Interviewer: The target is a VRR-NUC domain-containing protein from Christensenella.

Target sequence: MKREAALERKLVREIEKIGGLCWKFTSPNTPGVPDRVCIMPDGAVVFVEMKAEFGRLSNIQKYRREQLKTRNADIRIVKGETALVEFIAEVQKRYAV

Starting minibinder sequence: MEEEIEAVMRRNGLDRMPPEVPENVIRQAKNGMEHGEIVLLVEFTPEVQEALTEVIRILARAQ

In silico complex, binder last:
Amino acid sequence: MKREAALERKLVREIEKIGGLCWKFTSPNTPGVPDRVCIMPDGAVVFVEMKAEFGRLSNIQKYRREQLKTRNADIRIVKGETALVEFIAEVQKRYAV
Amino acid sequence: MEEEIEAVMRRNGLDRMPPEVPENVIRQAKNGMEHGEIVLLVEFTPEVQEALTEVIRILARAQ
């Protein structure tokens, strides 16, 4: 069982390995925003909400995600190690081999 | 670059908002590039999200 902090560190490492960036994101006056903003090697920007395996999206997090996807923004929820491995595999397939 | 960023603000309506809004977006995109952290002190609306995304892309191309 992995804690959210350990999963977050793995996310950062794997994004950096493919030539991307993965920054801490906070917006104190906007409850429910994602924890991270990732910049992919081609410049694509993906906001990522990291959750531990037992973590759940609050209603405000769900509302915020729907509110913010009205544009070309990409917002992902990555819950637990399995989801993280799947997300990294998707990104690796798109940007690296 | 400065002209490109001004166009981003105009395109997303931030030029019609209080000045601290576009100012914070620019400052935090730069802080991300320099320190790997963004602390957005203005409300993260769809307009702000798009502007932030576009400024980040502009700054990233300059790397």
């Amino acid at each position: 069982m992995k804690r959210e902090a350990a999963l977050e560190r793995k996310l950062v490492r794997e994004i950096e390995k493919i030539g991307g960036l993965c920054w801490k994101f906070t917006s104190p006056n906007t409850p429910g925003v994602p924890d991270r903003v990732c910049i992919m090697p081609d410049g694509a920007v993906v906001f990522v909400e990291m959750k531990a395996e037992f973590g759940r999206l609050s209603n405000i997090q769900k509302y915020r995600r729907e509110q913010l996807k009205t544009r070309n923004a990409d917002i992902r929820i990555v819950k637990g190690e399995t989801a993280l491995v799947e997300f990294i595999a998707e990104v690796q397939k798109r940007y690296a081999v | 670059m400065e002209e490109e960023i001004e166009a981003v603000m105009r395109r997303n309506g931030l030029d019609r908002m209080p000045p601290e809004v576009p100012e914070n977006v620019i400052r935090q995109a730069k802080n991300g590039m320099e320190h790997g952290e963004i602390v957005l002190l203005v409300e993260f609306t769809p307009e702000v999200q798009e502007a932030l995304t576009e400024v980040i892309r502009i700054l990233a191309r300059a790397q």

All structures and effects discussed here are computed, and none has been confirmed by experiment.

What happens with M33->L in the binder?

Designer: It is predicted to destabilize the complex severely. M33, in the binder's second helix, rests against the target's W23, and with leucine there is no reliable binding pose. Both side chains are hydrophobic, so methionine's reach and flexibility may matter beside that ring. M33 stays.

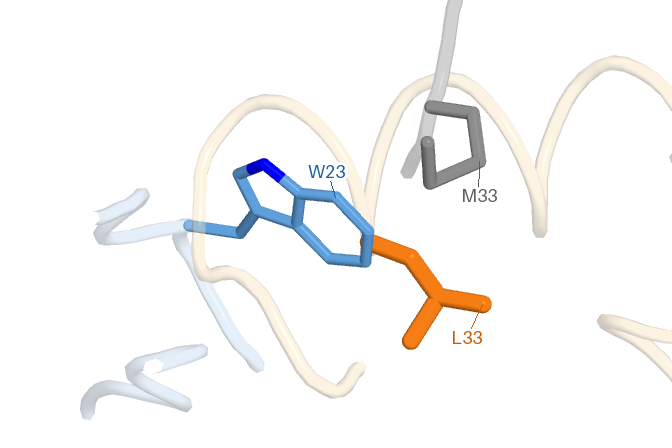
M33->L laid onto the earlier pose near target W23, with the old side chain gray, the new one orange and the target blue. Each close-up shows one of several predicted models, with close polar atoms joined by dashes; the description keeps to bonds found in a majority of the models.

Interviewer: What about reversing a charge with E47->K?

Designer: That is predicted to be very harmful, so it is dropped. E47, in the binder's third helix, only grazes the target's R71, yet the lysine variant cannot be placed with confidence. Repulsion between lysine and arginine is plausible, though so faint a contact hardly explains so large an effect.

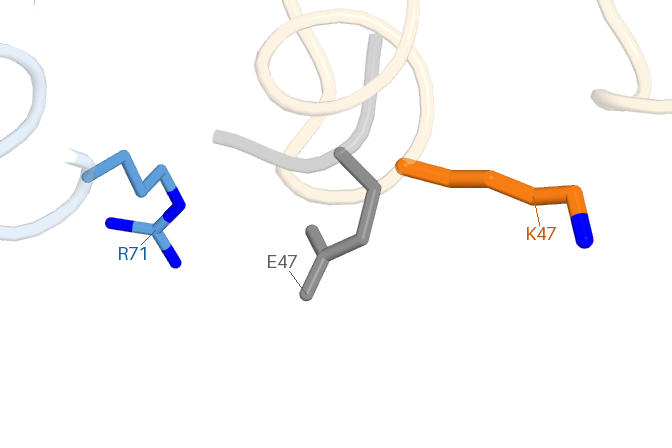
Binder mutation E47->K beside target R71.

Interviewer: How does L40->Y fare?

Designer: The prediction is strongly deleterious. L40 sits in a binder loop, with its side chain against the target's F25 and its backbone hydrogen-bonded to the target's T26 and S27. Tyrosine leaves the binding mode uncertain, perhaps because its rigid ring cannot fit while those backbone bonds hold. The starting design remains the best design so far.

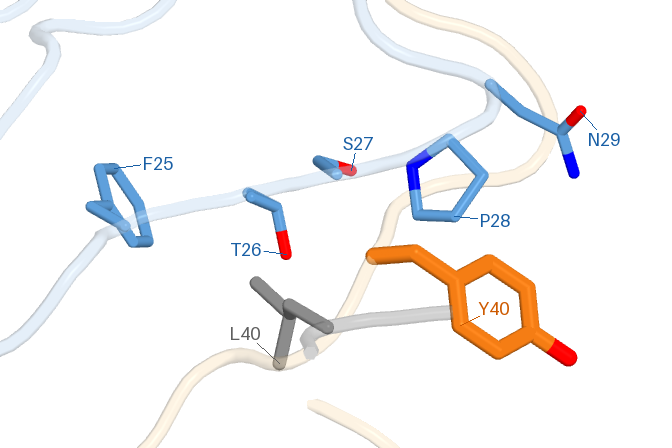
L40->Y with the target stretch from F25 to N29.

Interviewer: And E50->F, in the third helix?

Designer: It is predicted to destabilize the complex and is not kept. The glutamate only brushes the target's R71, whereas phenylalanine lies against both R71 and A73. Added contact is therefore no guarantee of improvement. This partly polar patch may be a poor home for an aromatic ring.

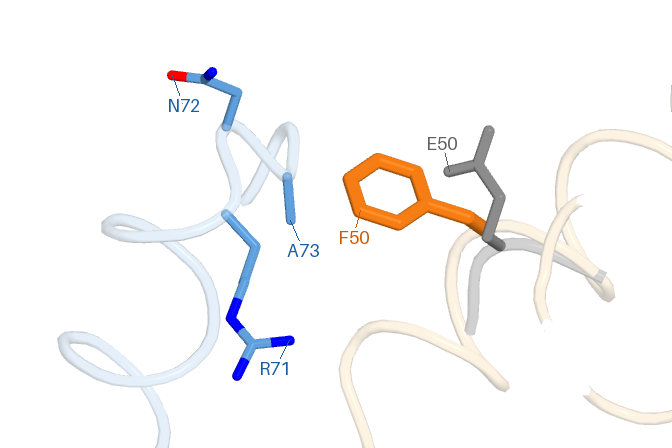
E50->F near target R71, N72 and A73.

Interviewer: What does F44->H do?

Designer: It is predicted to be highly deleterious. From a binder loop, F44 nestles among the target's F25, T30, V33, F47 and L68, and its backbone hydrogen-bonds to T30. Histidine yields no dependable pose. I infer that a smaller, more polar ring cannot satisfy this largely hydrophobic pocket, and phenylalanine is retained.

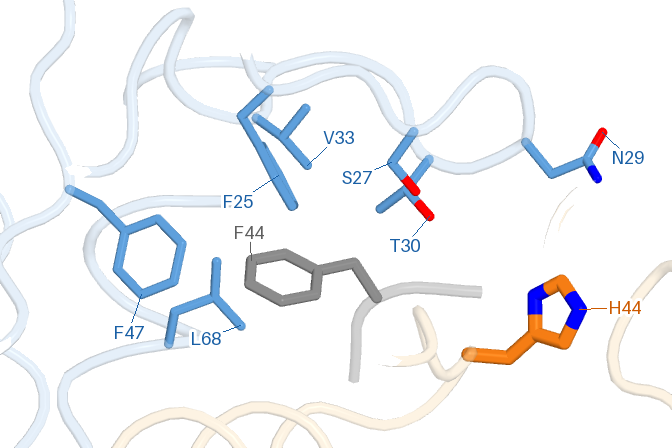
F44->H overlaid on the earlier pose, among target residues including F25, T30, V33, F47 and L68.

Interviewer: What is the result for I38->E?

Designer: A large destabilization is predicted, so isoleucine stays. I38 belongs to the binder strand that pairs, backbone to backbone, with the target's K24 and T26, and its side chain covers the target's W23 and F25. With glutamate, no convincing arrangement emerges. Burying a charge against those aromatic rings is probably costly.

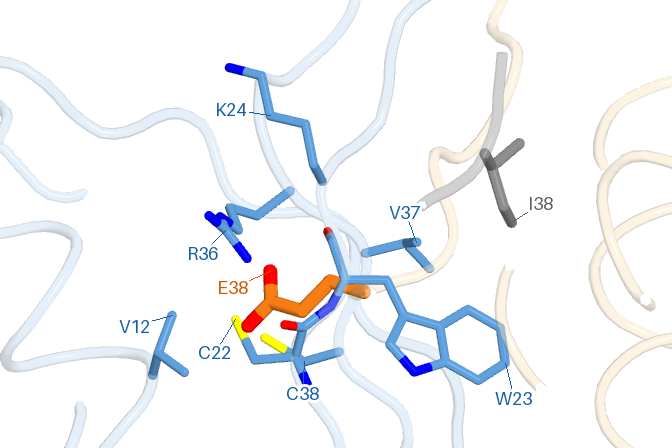
I38->E superimposed on the earlier pose, with target residues including W23, K24 and V37.

Interviewer: What about L40->M?

Designer: This mutation is predicted to stabilize the complex, and the variant becomes the best design so far. Methionine preserves the contact with the target's F25 and the hydrogen bonds to T26 and S27, and now also leans on S27. Elsewhere, binder Q49 trades packing against the target's L68 for hydrogen bonds to the L68 backbone and to T70, while binder E50 also bonds to T70. A flexible, unbranched chain may let the binder settle in a way that the tyrosine ring does not.

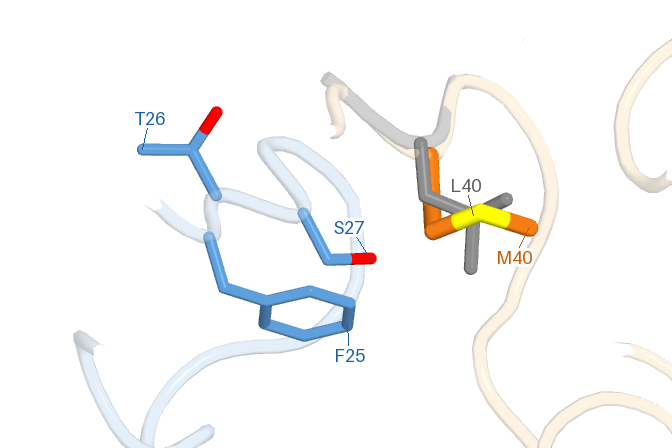
L40->M alongside target F25, T26 and S27.

Interviewer: With M40 in place, how does Q49->M do?

Designer: It is predicted to be about neutral. In the third helix, methionine keeps glutamine's contact with the target's F47 and replaces the hydrogen bonds to L68 and T70 with packing against L68 and A73. Binder I56 gains contact with the target's V45, while binder M40 and E50 lose some interactions. The gains may roughly offset the losses, and Q49 is kept.

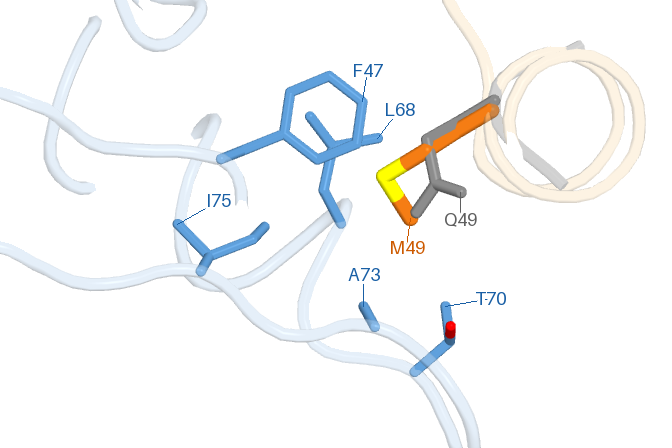
Q49->M among target F47, L68, T70, A73 and I75.

Interviewer: And T53->I, a turn along that helix?

Designer: That is predicted to be very harmful and is set aside. T53 lies against the target's V45 and N72, and the isoleucine variant has no trustworthy placement. Threonine may suit a tight spot between a hydrophobic residue and a polar one.

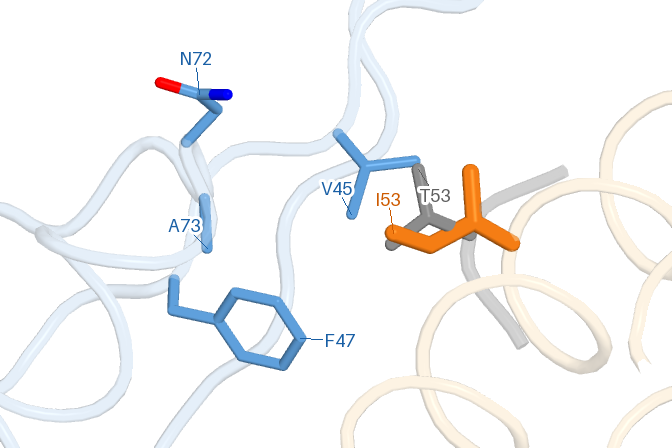
T53->I with target V45, F47, N72 and A73.

Interviewer: What comes of A60->L?

Designer: Leucine is predicted to destabilize the complex greatly. A60, near the end of the third helix, makes no consistent target contact, and leucine just reaches the target's L21 and I39. Binder P46 and E47 gain contacts with the target's R71, the latter a salt bridge, but binder M40 loses its hydrogen bond to the target's S27, and binder Q49 loses those to L68 and T70. The added bulk may shift the helix. Alanine remains.

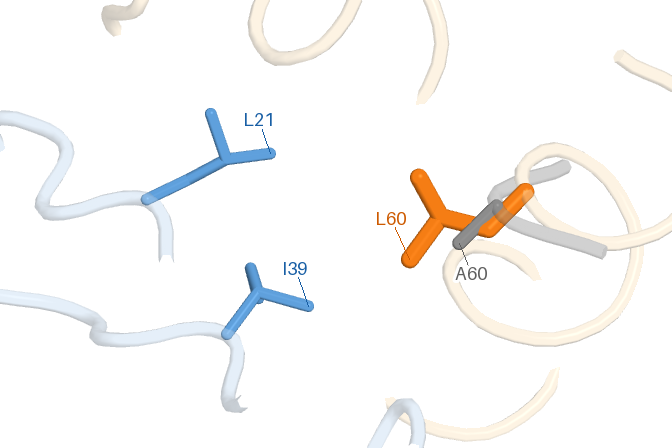
A60->L near target L21 and I39.

Interviewer: How about E37->Y, on the binder's strand?

Designer: It is predicted to be strongly deleterious. E37 lies along the target's K24, and with tyrosine the binding pose becomes unreliable. A negative charge beside that lysine may be useful, although no salt bridge is modelled. The glutamate is kept.

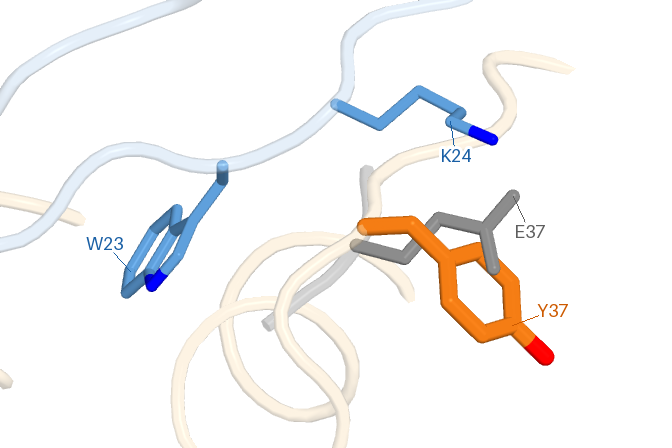
E37->Y beside target W23 and K24.

Interviewer: What does E50->D give?

Designer: The prediction is that it is very harmful. In the best design so far, E50 hydrogen-bonds to the target's T70, N72 and R71 backbone. Aspartate instead forms a salt bridge with R71, while binder M40, Q49 and T53 lose interactions with the target's S27, T70 and N72, respectively. The charge is unchanged, so glutamate's extra length probably matters for reaching this loop. E50 stays.

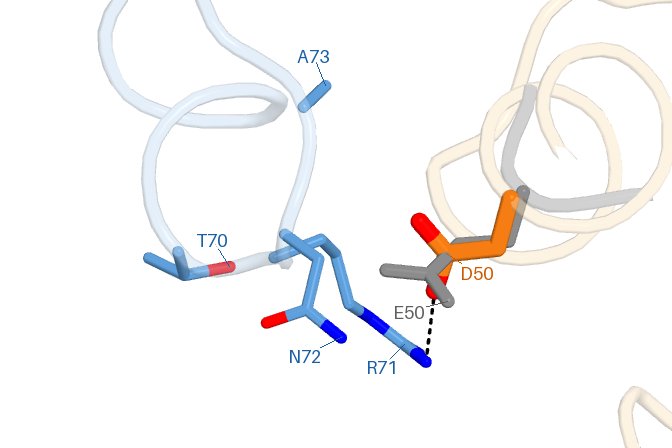
E50->D with target T70, R71, N72 and A73.

Interviewer: And N24->E, in the binder's second helix?

Designer: It is predicted to be beneficial, and it joins M40 in the best design so far. Neither asparagine nor glutamate touches the target consistently. Binder L41 gains packing against the target's P28, and binder Q49 regains it against L68. The effect could be indirect, through helix stability or overall charge, but the contacts do not reveal the cause.

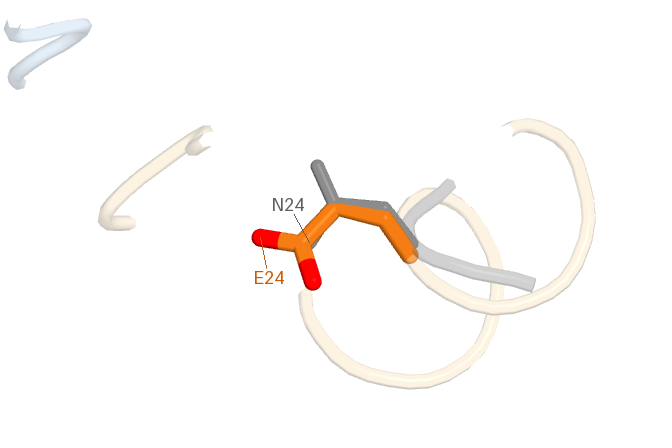
N24->E on the binder, with no target residue close enough to be drawn.

Interviewer: What does T53->I do now that the binder carries E24?

Designer: Again it is predicted to destabilize the complex severely, and threonine is retained. This time there is a pose to interpret: isoleucine keeps contact with the target's V45 but exchanges N72 for F47. Binder Q49 loses its hold on the target's T70, and binder E50 its bond to the R71 backbone. The extra hydrophobic bulk seems to come at the expense of the neighboring polar network.

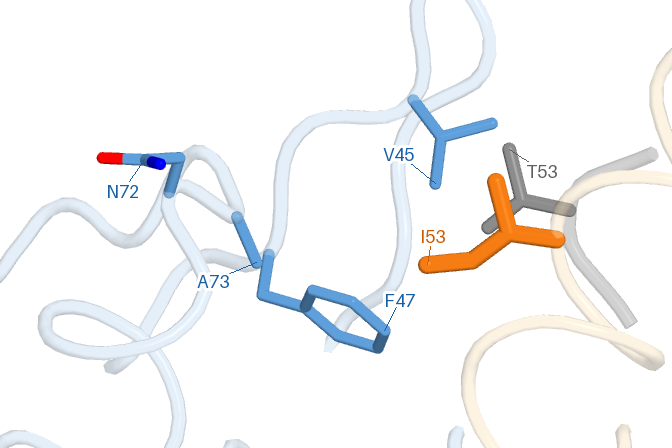
T53->I in the E24 binder, near target V45, F47, N72 and A73.

Interviewer: And Q49->M in this background?

Designer: Here it is predicted to be highly deleterious. Methionine holds on to the target's F47 and L68 and adds A73, but gives up T70. Binder P46 picks up the target's R71, while binder E50 loses its hydrogen bonds to T70 and the R71 backbone. Glutamine stays. A mutation that is neutral in one background can be costly in another, possibly because glutamine now supplies the L68 packing itself, leaving methionine less to offer.

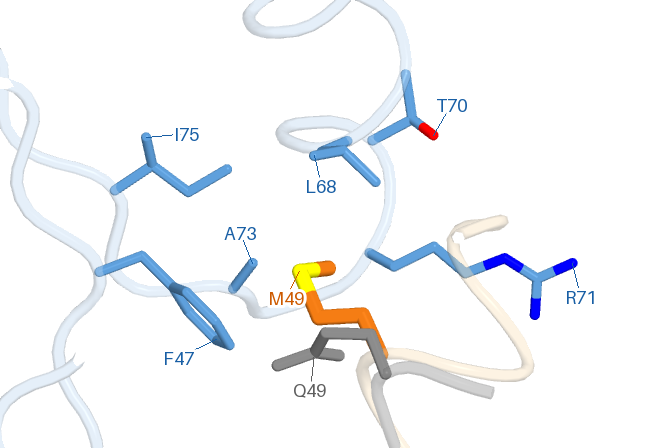
Q49->M in the E24 binder, with target residues including F47, L68, T70 and A73.

Interviewer: What happens with L41->A?

Designer: Alanine is predicted to be harmful and is not adopted. This binder loop position keeps its backbone hydrogen bond to the target's N29, but the shorter side chain no longer reaches P28. Binder Q49 also loses packing against the target's T70. That suggests leucine contributes by covering the proline ring.

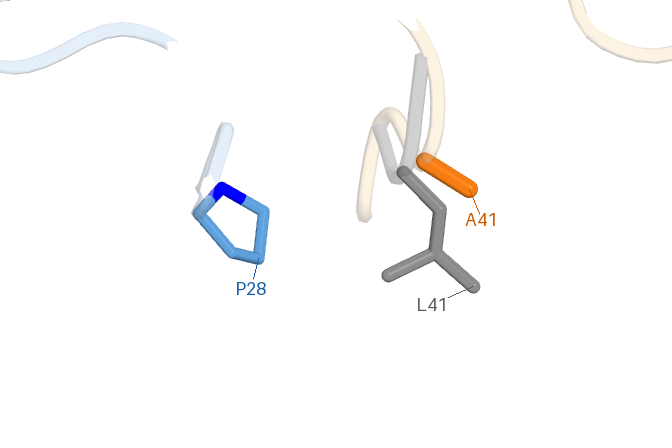
L41->A next to target P28.

Interviewer: How does I38->R turn out?

Designer: It is predicted to be severely destabilizing. Where isoleucine covers the target's W23 and F25 from the paired strand, arginine gives no credible docking arrangement. With both charges faring badly, the position appears to need a hydrophobic side chain, and isoleucine's preference for strands may help too. I38 remains.

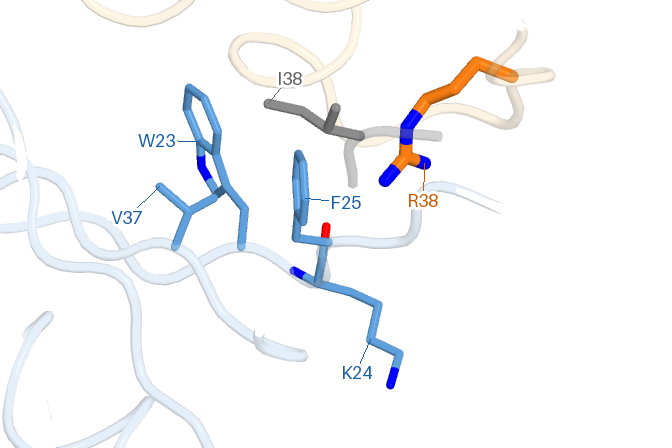
I38->R laid onto the earlier pose, with target W23, K24, F25 and V37.

Interviewer: What about P46->A?

Designer: That mutation is predicted to be deleterious, so proline is kept. P46, at the start of the binder's third helix, sits against the target's Q67, whereas alanine only skims Q67, L68 and T70. Binder Q49 loses its interactions with T70, and binder E50 its bond to the target's R71 backbone. Proline's rigidity may help position the helix for those bonds.

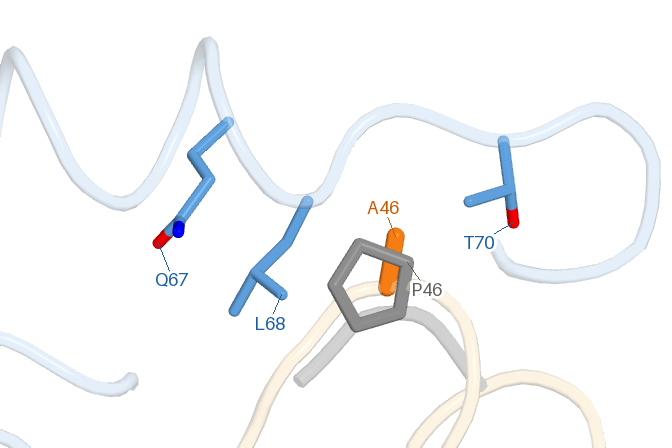
P46->A near target Q67, L68 and T70.

Interviewer: And E37->Y, with E24 in the binder?

Designer: It is predicted to be very harmful here as well, and is discarded. Tyrosine makes only glancing contact with the target's W23 and K24, replacing glutamate's steady contact with K24. Binder P46 gains the target's R71, but binder Q49 and E50 both lose their hydrogen bonds to T70. A poor fit on the strand may thus disturb the helix too.

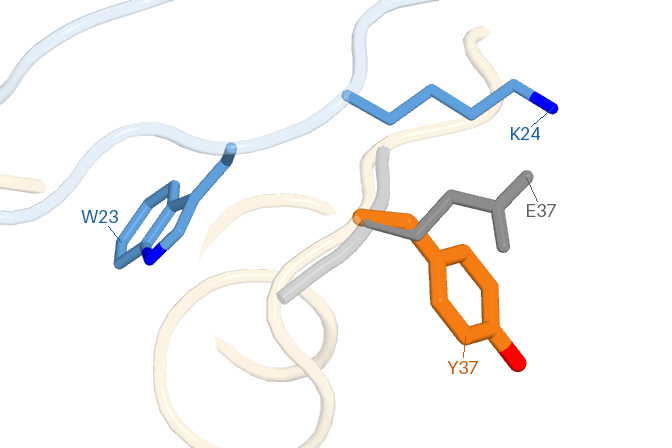
E37->Y in the E24 binder, beside target W23 and K24.

Interviewer: Which design is best overall?

Designer: The one carrying L40->M/N24->E. Together these mutations are predicted to stabilize the complex greatly relative to the start, and the interface is modelled with confidence.

Final sequence: MEEEIEAVMRRNGLDRMPPEVPEEVIRQAKNGMEHGEIVMLVEFTPEVQEALTEVIRILARAQ

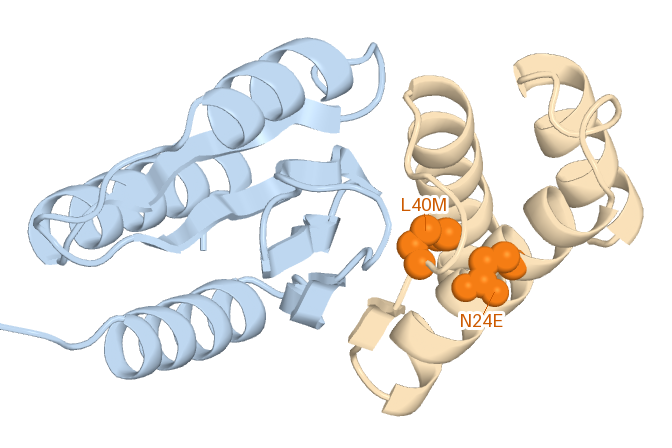
The whole final complex, with the target pale blue, the binder pale orange and the changed side chains, E24 and M40, as orange spheres.

Interviewer: What does this target want from a binder?

Designer: The predictions favor a strand and adjoining loops that pair with the target's backbone at K24 and T26, with well-fitted hydrophobic side chains around them. Binder M33 and I38 cover the target's W23, binder I38 and M40 meet F25, and binder L41 covers P28. Binder F44 fills the pocket lined by the target's F25, V33, F47 and L68. Glutamate is preferred at binder position 37, beside the target's K24, and at binder position 24, away from direct contact.

Along the third helix, they favor P46 followed by polar residues of the proper reach: Q49, E50 and T53, which engage the target's loop from T70 to N72. Binder I56, against the target's W23 and I39, and binder R57, bonded to the target's G43 backbone, extend the interface, though no variant tests them.

The predictions argue against charge at binder position 38, leucine at 33 or 60, tyrosine at 37 or 40, histidine at 44 and lysine at 47. They also disfavor gaining hydrophobic contact or a salt bridge at the cost of the hydrogen bonds around the target's T70.